# Shaping a nanobody against the protein component of ribonuclease P

The target was the ribonuclease P protein component from Bacteroidia, or possibly one domain of it: MEKTLPTFDIQNRRFTLKKEERLRSKIIINKLFSEGESFLSYPLKIVYLNTKLPVKNKVQVGFSVSKKSFKNAVKRNLLKRRMKEAYRLNKHTLLETGADTQWAIFIIFIGKEILDYKSIEQSMKKALLRCTKITLTEK

The starting binder was a nanobody: QVQLVESGGGLVQPGGRLRLSCAASGFTGIPNSMQWYRQSPGTERELVAAIDFRLGTIDYGDSVKGRFTISRDNAKTTVYLEMNSLKPEDTATYYCSAIYGPNDYWGRGTQVTVSS

The site considered here comprises the target's strands at Glu37 to Leu40 and Lys45 to Tyr48, helical positions including Phe33, Arg130 and Lys133, and neighbouring loops. Numbering is sequential along each chain and follows no antibody scheme. All structures and effects on binding were computed by structure prediction, and none was measured.

## The binder's three CDR loops

The starting design had no reliable docking position, so none of its residues had assignable contacts. The first variant changed aspartate 52 to tyrosine in CDR2. The starting design was predicted to remain the better binder, and the variant's placement was equally unresolved.

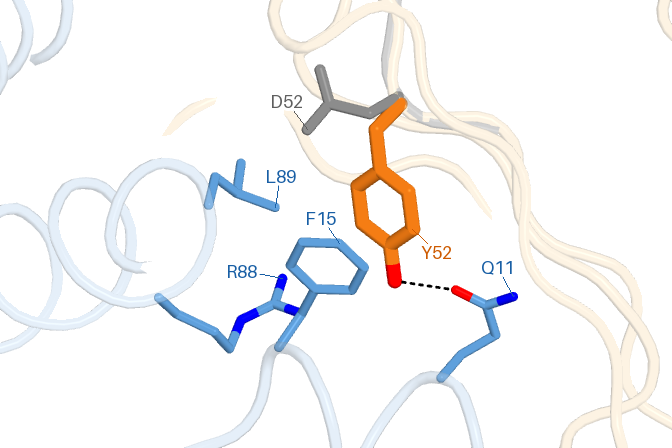
Aspartate 52 to tyrosine near target Phe15, Arg88 and Leu89, with the old binder overlaid on the new pose, the old side chain gray, the new one orange and target residues blue. Dashes in these pictures mark polar contacts in a single prediction; some don't hold up in repeat predictions, and the text doesn't count them.

Changing glycine 101 to serine gave a CDR3 position its first side chain. The modelled complex was looser than the starting one. With no dependable pose, no contact could explain why.

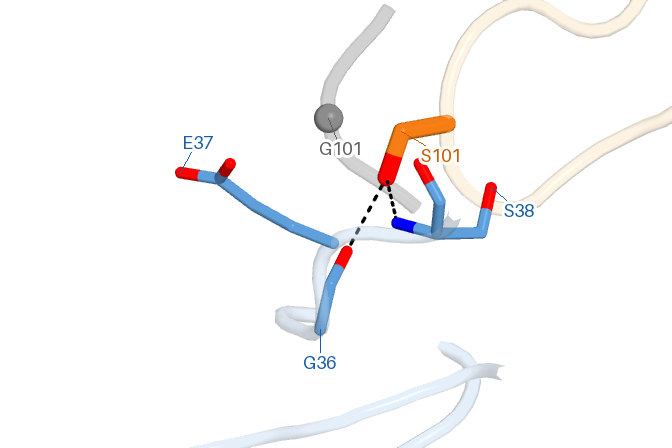
Glycine 101 to serine, with target Gly36, Glu37 and Ser38.

Another variant combined arginine 54 to serine in CDR2 with aspartate 104 to isoleucine in CDR3, removing two charges. It was predicted to bind worse than the start. Docking remained uncertain, and neither mutation could be blamed individually.

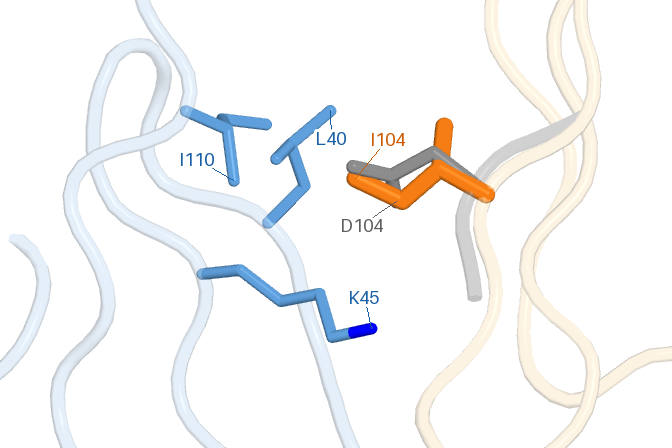
Aspartate 104 to isoleucine near target Leu40, Lys45 and Ile110, with the old binder overlaid on the new pose.

With glycine 101 to proline, predicted binding went down. Proline restricts the backbone and lacks an amide hydrogen, but no trustworthy pose showed whether this mattered.

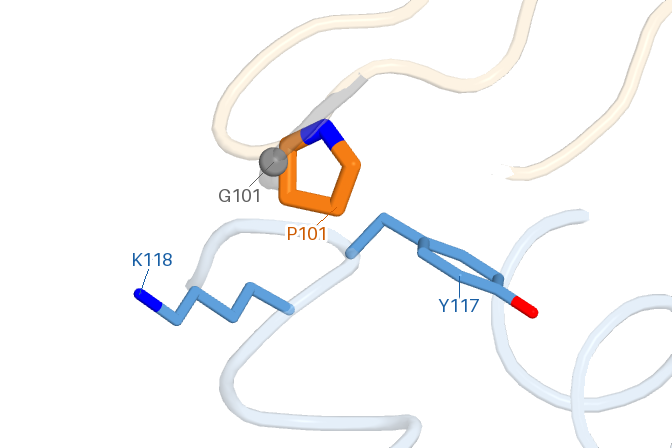
Glycine 101 to proline near target Tyr117 and Lys118, with the old binder overlaid on the new pose.

Aspartate 52 to serine and aspartate 104 to serine together removed two negative charges. The starting design was again expected to be the better binder, and the variant found no definite site.

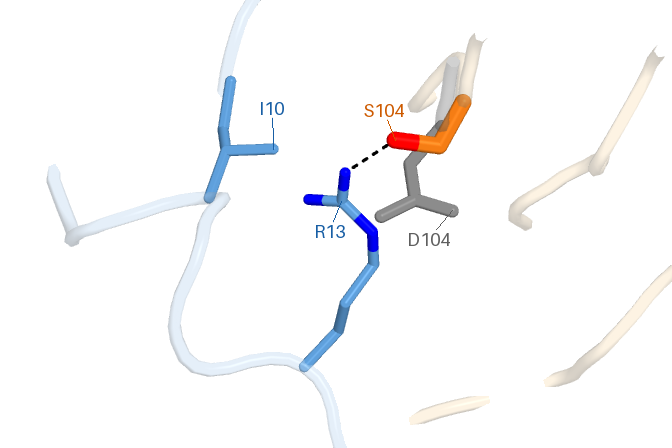
Aspartate 104 to serine near target Ile10 and Arg13, with the old binder overlaid on the new pose.

Glutamine 35 to methionine replaced a polar CDR1 side chain with a hydrophobic one. The complex was predicted to be looser, and its geometry was too uncertain to suggest a cause.

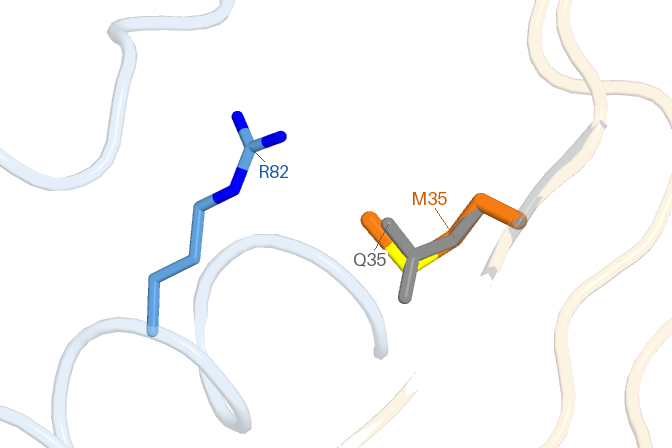
Glutamine 35 to methionine near target Arg82, with the old binder overlaid on the new pose.

Alanine 50 to serine added a hydroxyl group in CDR2. This variant was predicted to bind better than the start and became the best design so far. It adopted a credible pose, in which Ser50 only grazed the target's Leu40. So light a contact did not explain the gain; the hydroxyl may have acted on the binder's own conformation.

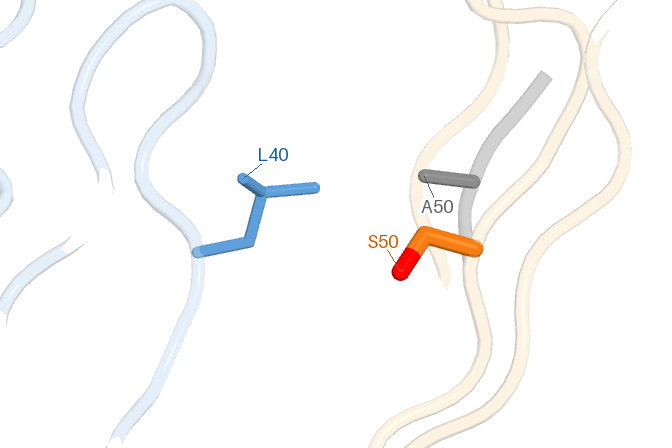
Alanine 50 to serine, with target Leu40.

## The target's strands and the helix at Arg130

On the Ser50 design, arginine 54 to tyrosine was paired with glycine 101 to isoleucine. Arg54 had formed a salt bridge with the target's Glu37, while the backbone of Gly101 had hydrogen-bonded to the target's Ser38, including its main chain. Predicted binding fell sharply, and the pose became unreliable. Losing the charge pair or crowding the backbone contact could each have been responsible.

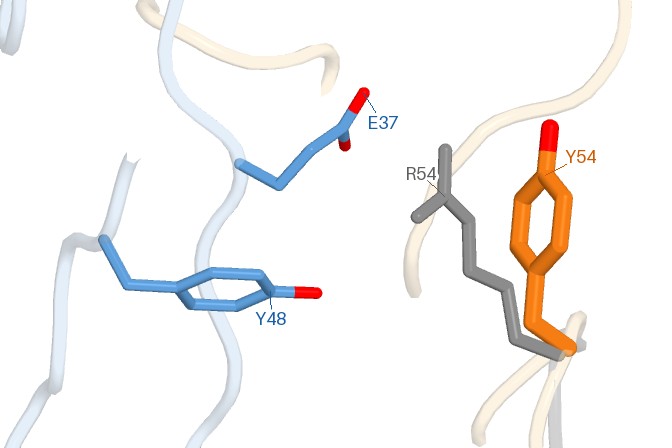
Arginine 54 to tyrosine near target Glu37 and Tyr48, with the variant overlaid on the earlier pose.

Leucine 55 to tryptophan came with aspartate 104 to asparagine. Leu55 had rested against the target's Arg130, and Asp104 had packed and formed a salt bridge with the target's Lys45. The best design so far was predicted to remain much the better binder. The variant had no settled placement; the bulky indole may have fitted poorly, though its effect was not isolated.

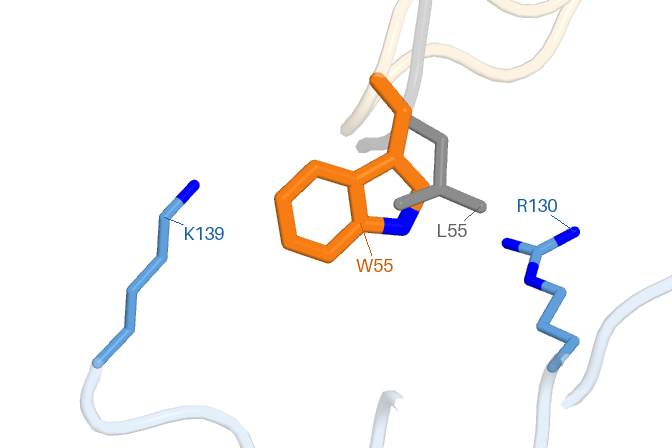
Leucine 55 to tryptophan near target Arg130 and Lys139, with the variant overlaid on the earlier pose.

Isoleucine 99 to tyrosine altered a CDR3 residue that had lain against the target's Ser38. The modelled complex was far looser and lost its defined pose. A long aromatic side chain probably could not be accommodated so close to the strand.

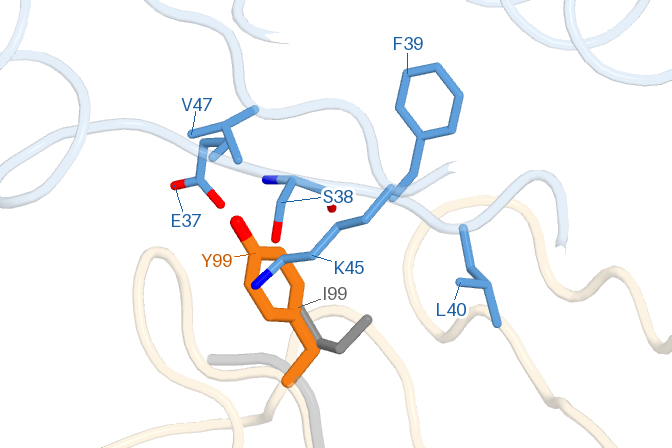
Isoleucine 99 to tyrosine near target Ser38, Phe39 and Leu40, with the variant overlaid on the earlier pose.

Aspartate 104 to threonine removed the charge that had paired with the target's Lys45. The variant was predicted to bind much better and became the best design so far. Thr104 hydrogen-bonded to Lys45, while the binder's Pro102 lost contact with the target's Ser34. The salt bridge was therefore dispensable. Threonine may have offered a useful combination of a hydroxyl and a branched shape, but comparison was limited because isoleucine, serine and asparagine had each been tried only alongside another mutation.

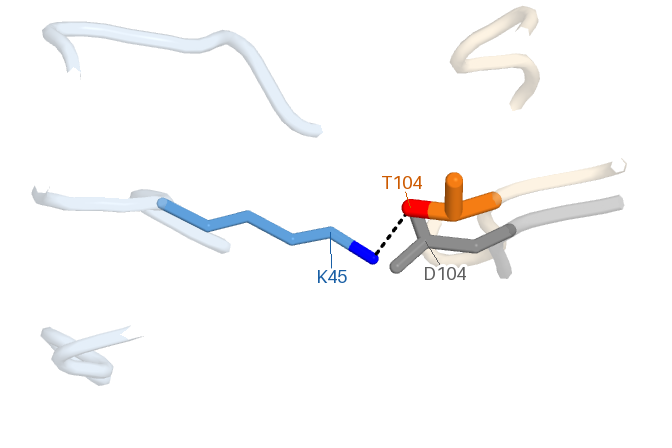
Aspartate 104 to threonine, with target Lys45.

## The region around the target's Gly36 and Glu37

Asparagine 32 to arginine in CDR1 and proline 102 to alanine in CDR3 were made on the Ser50/Thr104 design. Asn32 had hydrogen-bonded to the backbone of the target's Ser38. Pro102 had packed against the target's Phe33 and Gly36, with a hydrogen bond from its backbone to Lys45. Predicted binding rose, and both mutations were carried forward.

Arg32 formed a salt bridge with the target's Glu37 and a hydrogen bond to Tyr48. Ala102 kept the Phe33 and Lys45 contacts and added a main-chain hydrogen bond with Gly36, plausibly through the amide hydrogen that proline lacks. Elsewhere, the binder's Arg54 gained a salt bridge with Glu138, and its Ile99 lost contact with Leu40. Either mutation, or both, could have supplied the gain.

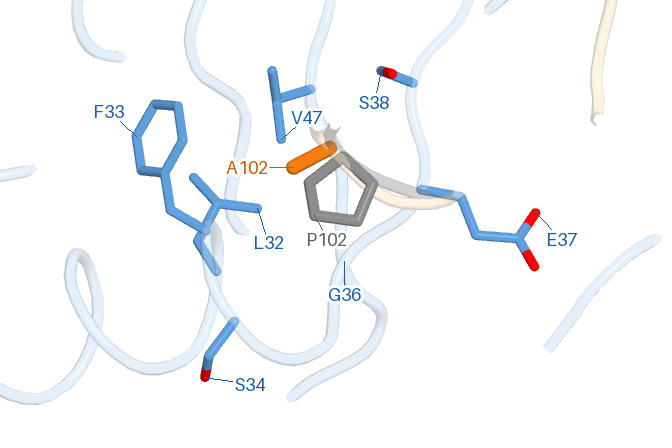
Proline 102 to alanine, with target residues including Phe33, Gly36 and Ser38.

Arginine 54 to serine was then combined with alanine 102 to proline. Arg54 had paired with the target's Glu37 and Glu138, and Ala102 had contacted Phe33, Gly36 and Lys45. The best design so far was expected to outperform this variant by a wide margin.

Ser54 made no persistent contact, and Pro102 packed against Phe33 and Gly36 without the main-chain bond to Gly36. The pose shifted: the binder's Tyr37 and Thr104 met Leu40 and its Arg45 met Tyr42, while its Gln35, Leu47 and Leu55 lost contacts. The missing salt bridges and hydrogen bond may both have helped to position the binder.

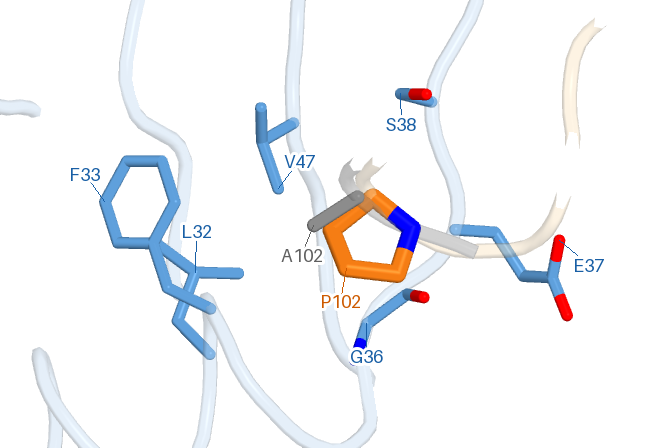
Alanine 102 to proline, with target residues including Phe33, Gly36 and Ser38.

Glycine 101 to valine was tested with asparagine 103 to isoleucine. Gly101 had made its backbone hydrogen bonds with the target's Ser38, whereas Asn103 had only brushed Ser38 and Lys45. The complex was predicted to be much looser, with no dependable pose. Every variant replacing Gly101 had fared worse, suggesting a need for glycine's small size or flexibility, although Ile103 may also have contributed here.

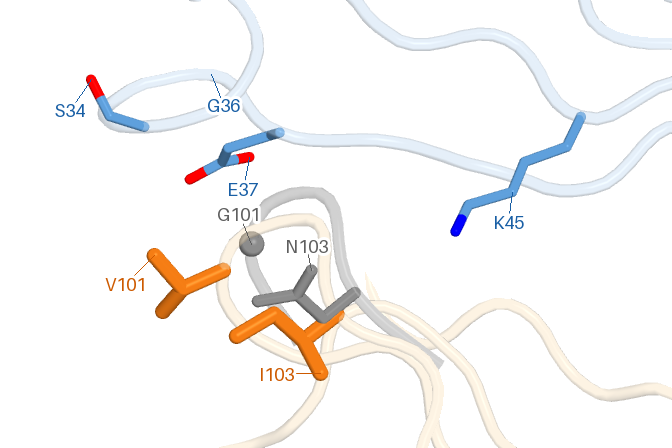
Glycine 101 to valine and asparagine 103 to isoleucine near target Gly36, Glu37 and Lys45, with the variant overlaid on the earlier pose.

## The helix face at Arg130 and Lys133

Leucine 55 to arginine changed a binder residue that had packed against the target's Arg130 and Lys133. The variant was predicted to bind far worse and could no longer be placed reliably. Leucine probably suited the hydrocarbon stems of those side chains. Arginine brought a like charge beside them and, as tryptophan had, added bulk.

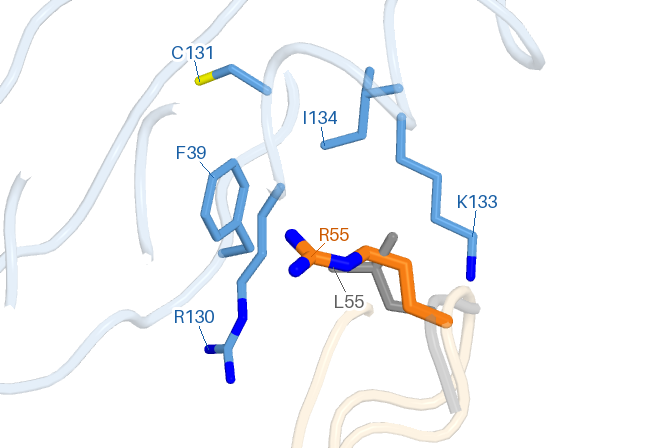
Leucine 55 to arginine near target Arg130, Lys133 and Ile134, with the variant overlaid on the earlier pose.

## The interface as a whole

The best design overall carried Arg32, Ser50, Ala102 and Thr104. It had a confidently modelled interface and was predicted to bind far better than the start.

Its sequence was: QVQLVESGGGLVQPGGRLRLSCAASGFTGIPRSMQWYRQSPGTERELVASIDFRLGTIDYGDSVKGRFTISRDNAKTTVYLEMNSLKPEDTATYYCSAIYGANTYWGRGTQVTVSS

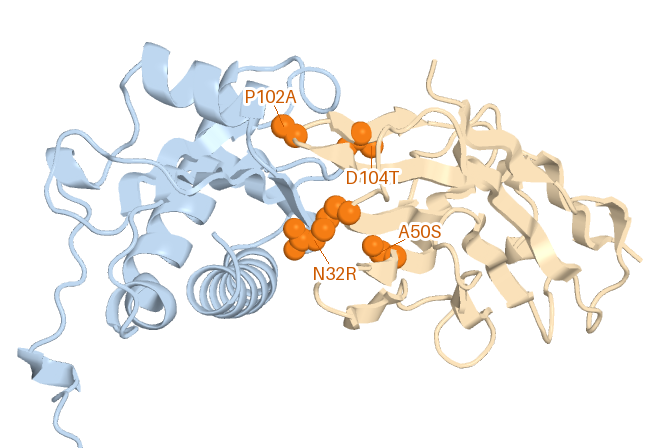
The final complex, with the target pale blue, the binder pale orange and side chains that differ from the start as orange spheres.

The predictions favored a CDR3 lying close against the target's Gly36 and Ser38, with Gly101 and Ala102 supplying backbone hydrogen bonds, Ile99 providing compact packing, and neutral Thr104 meeting the target's Lys45. Serine was preferred to alanine at binder position 50, for reasons the contacts left open.

Around this core, the favored design matched charges: Arg32 and Arg54 faced the target's Glu37, Arg54 also reached Glu138, and Asp59 paired with Arg130. The binder's Leu55 and Thr57 packed on the Arg130 helix. Its Gln35 covered the target's Leu40, its framework Tyr37 and Leu47 met Tyr42, and its Glu44 touched Lys112, although the framework contacts were never tested by mutation.

The predictions argued against an aromatic residue at binder position 99, a side chain at 101, and positive charge at 55. On the weaker evidence of paired mutations, they also disfavored tryptophan at 55, proline at 102 and the loss of Arg54.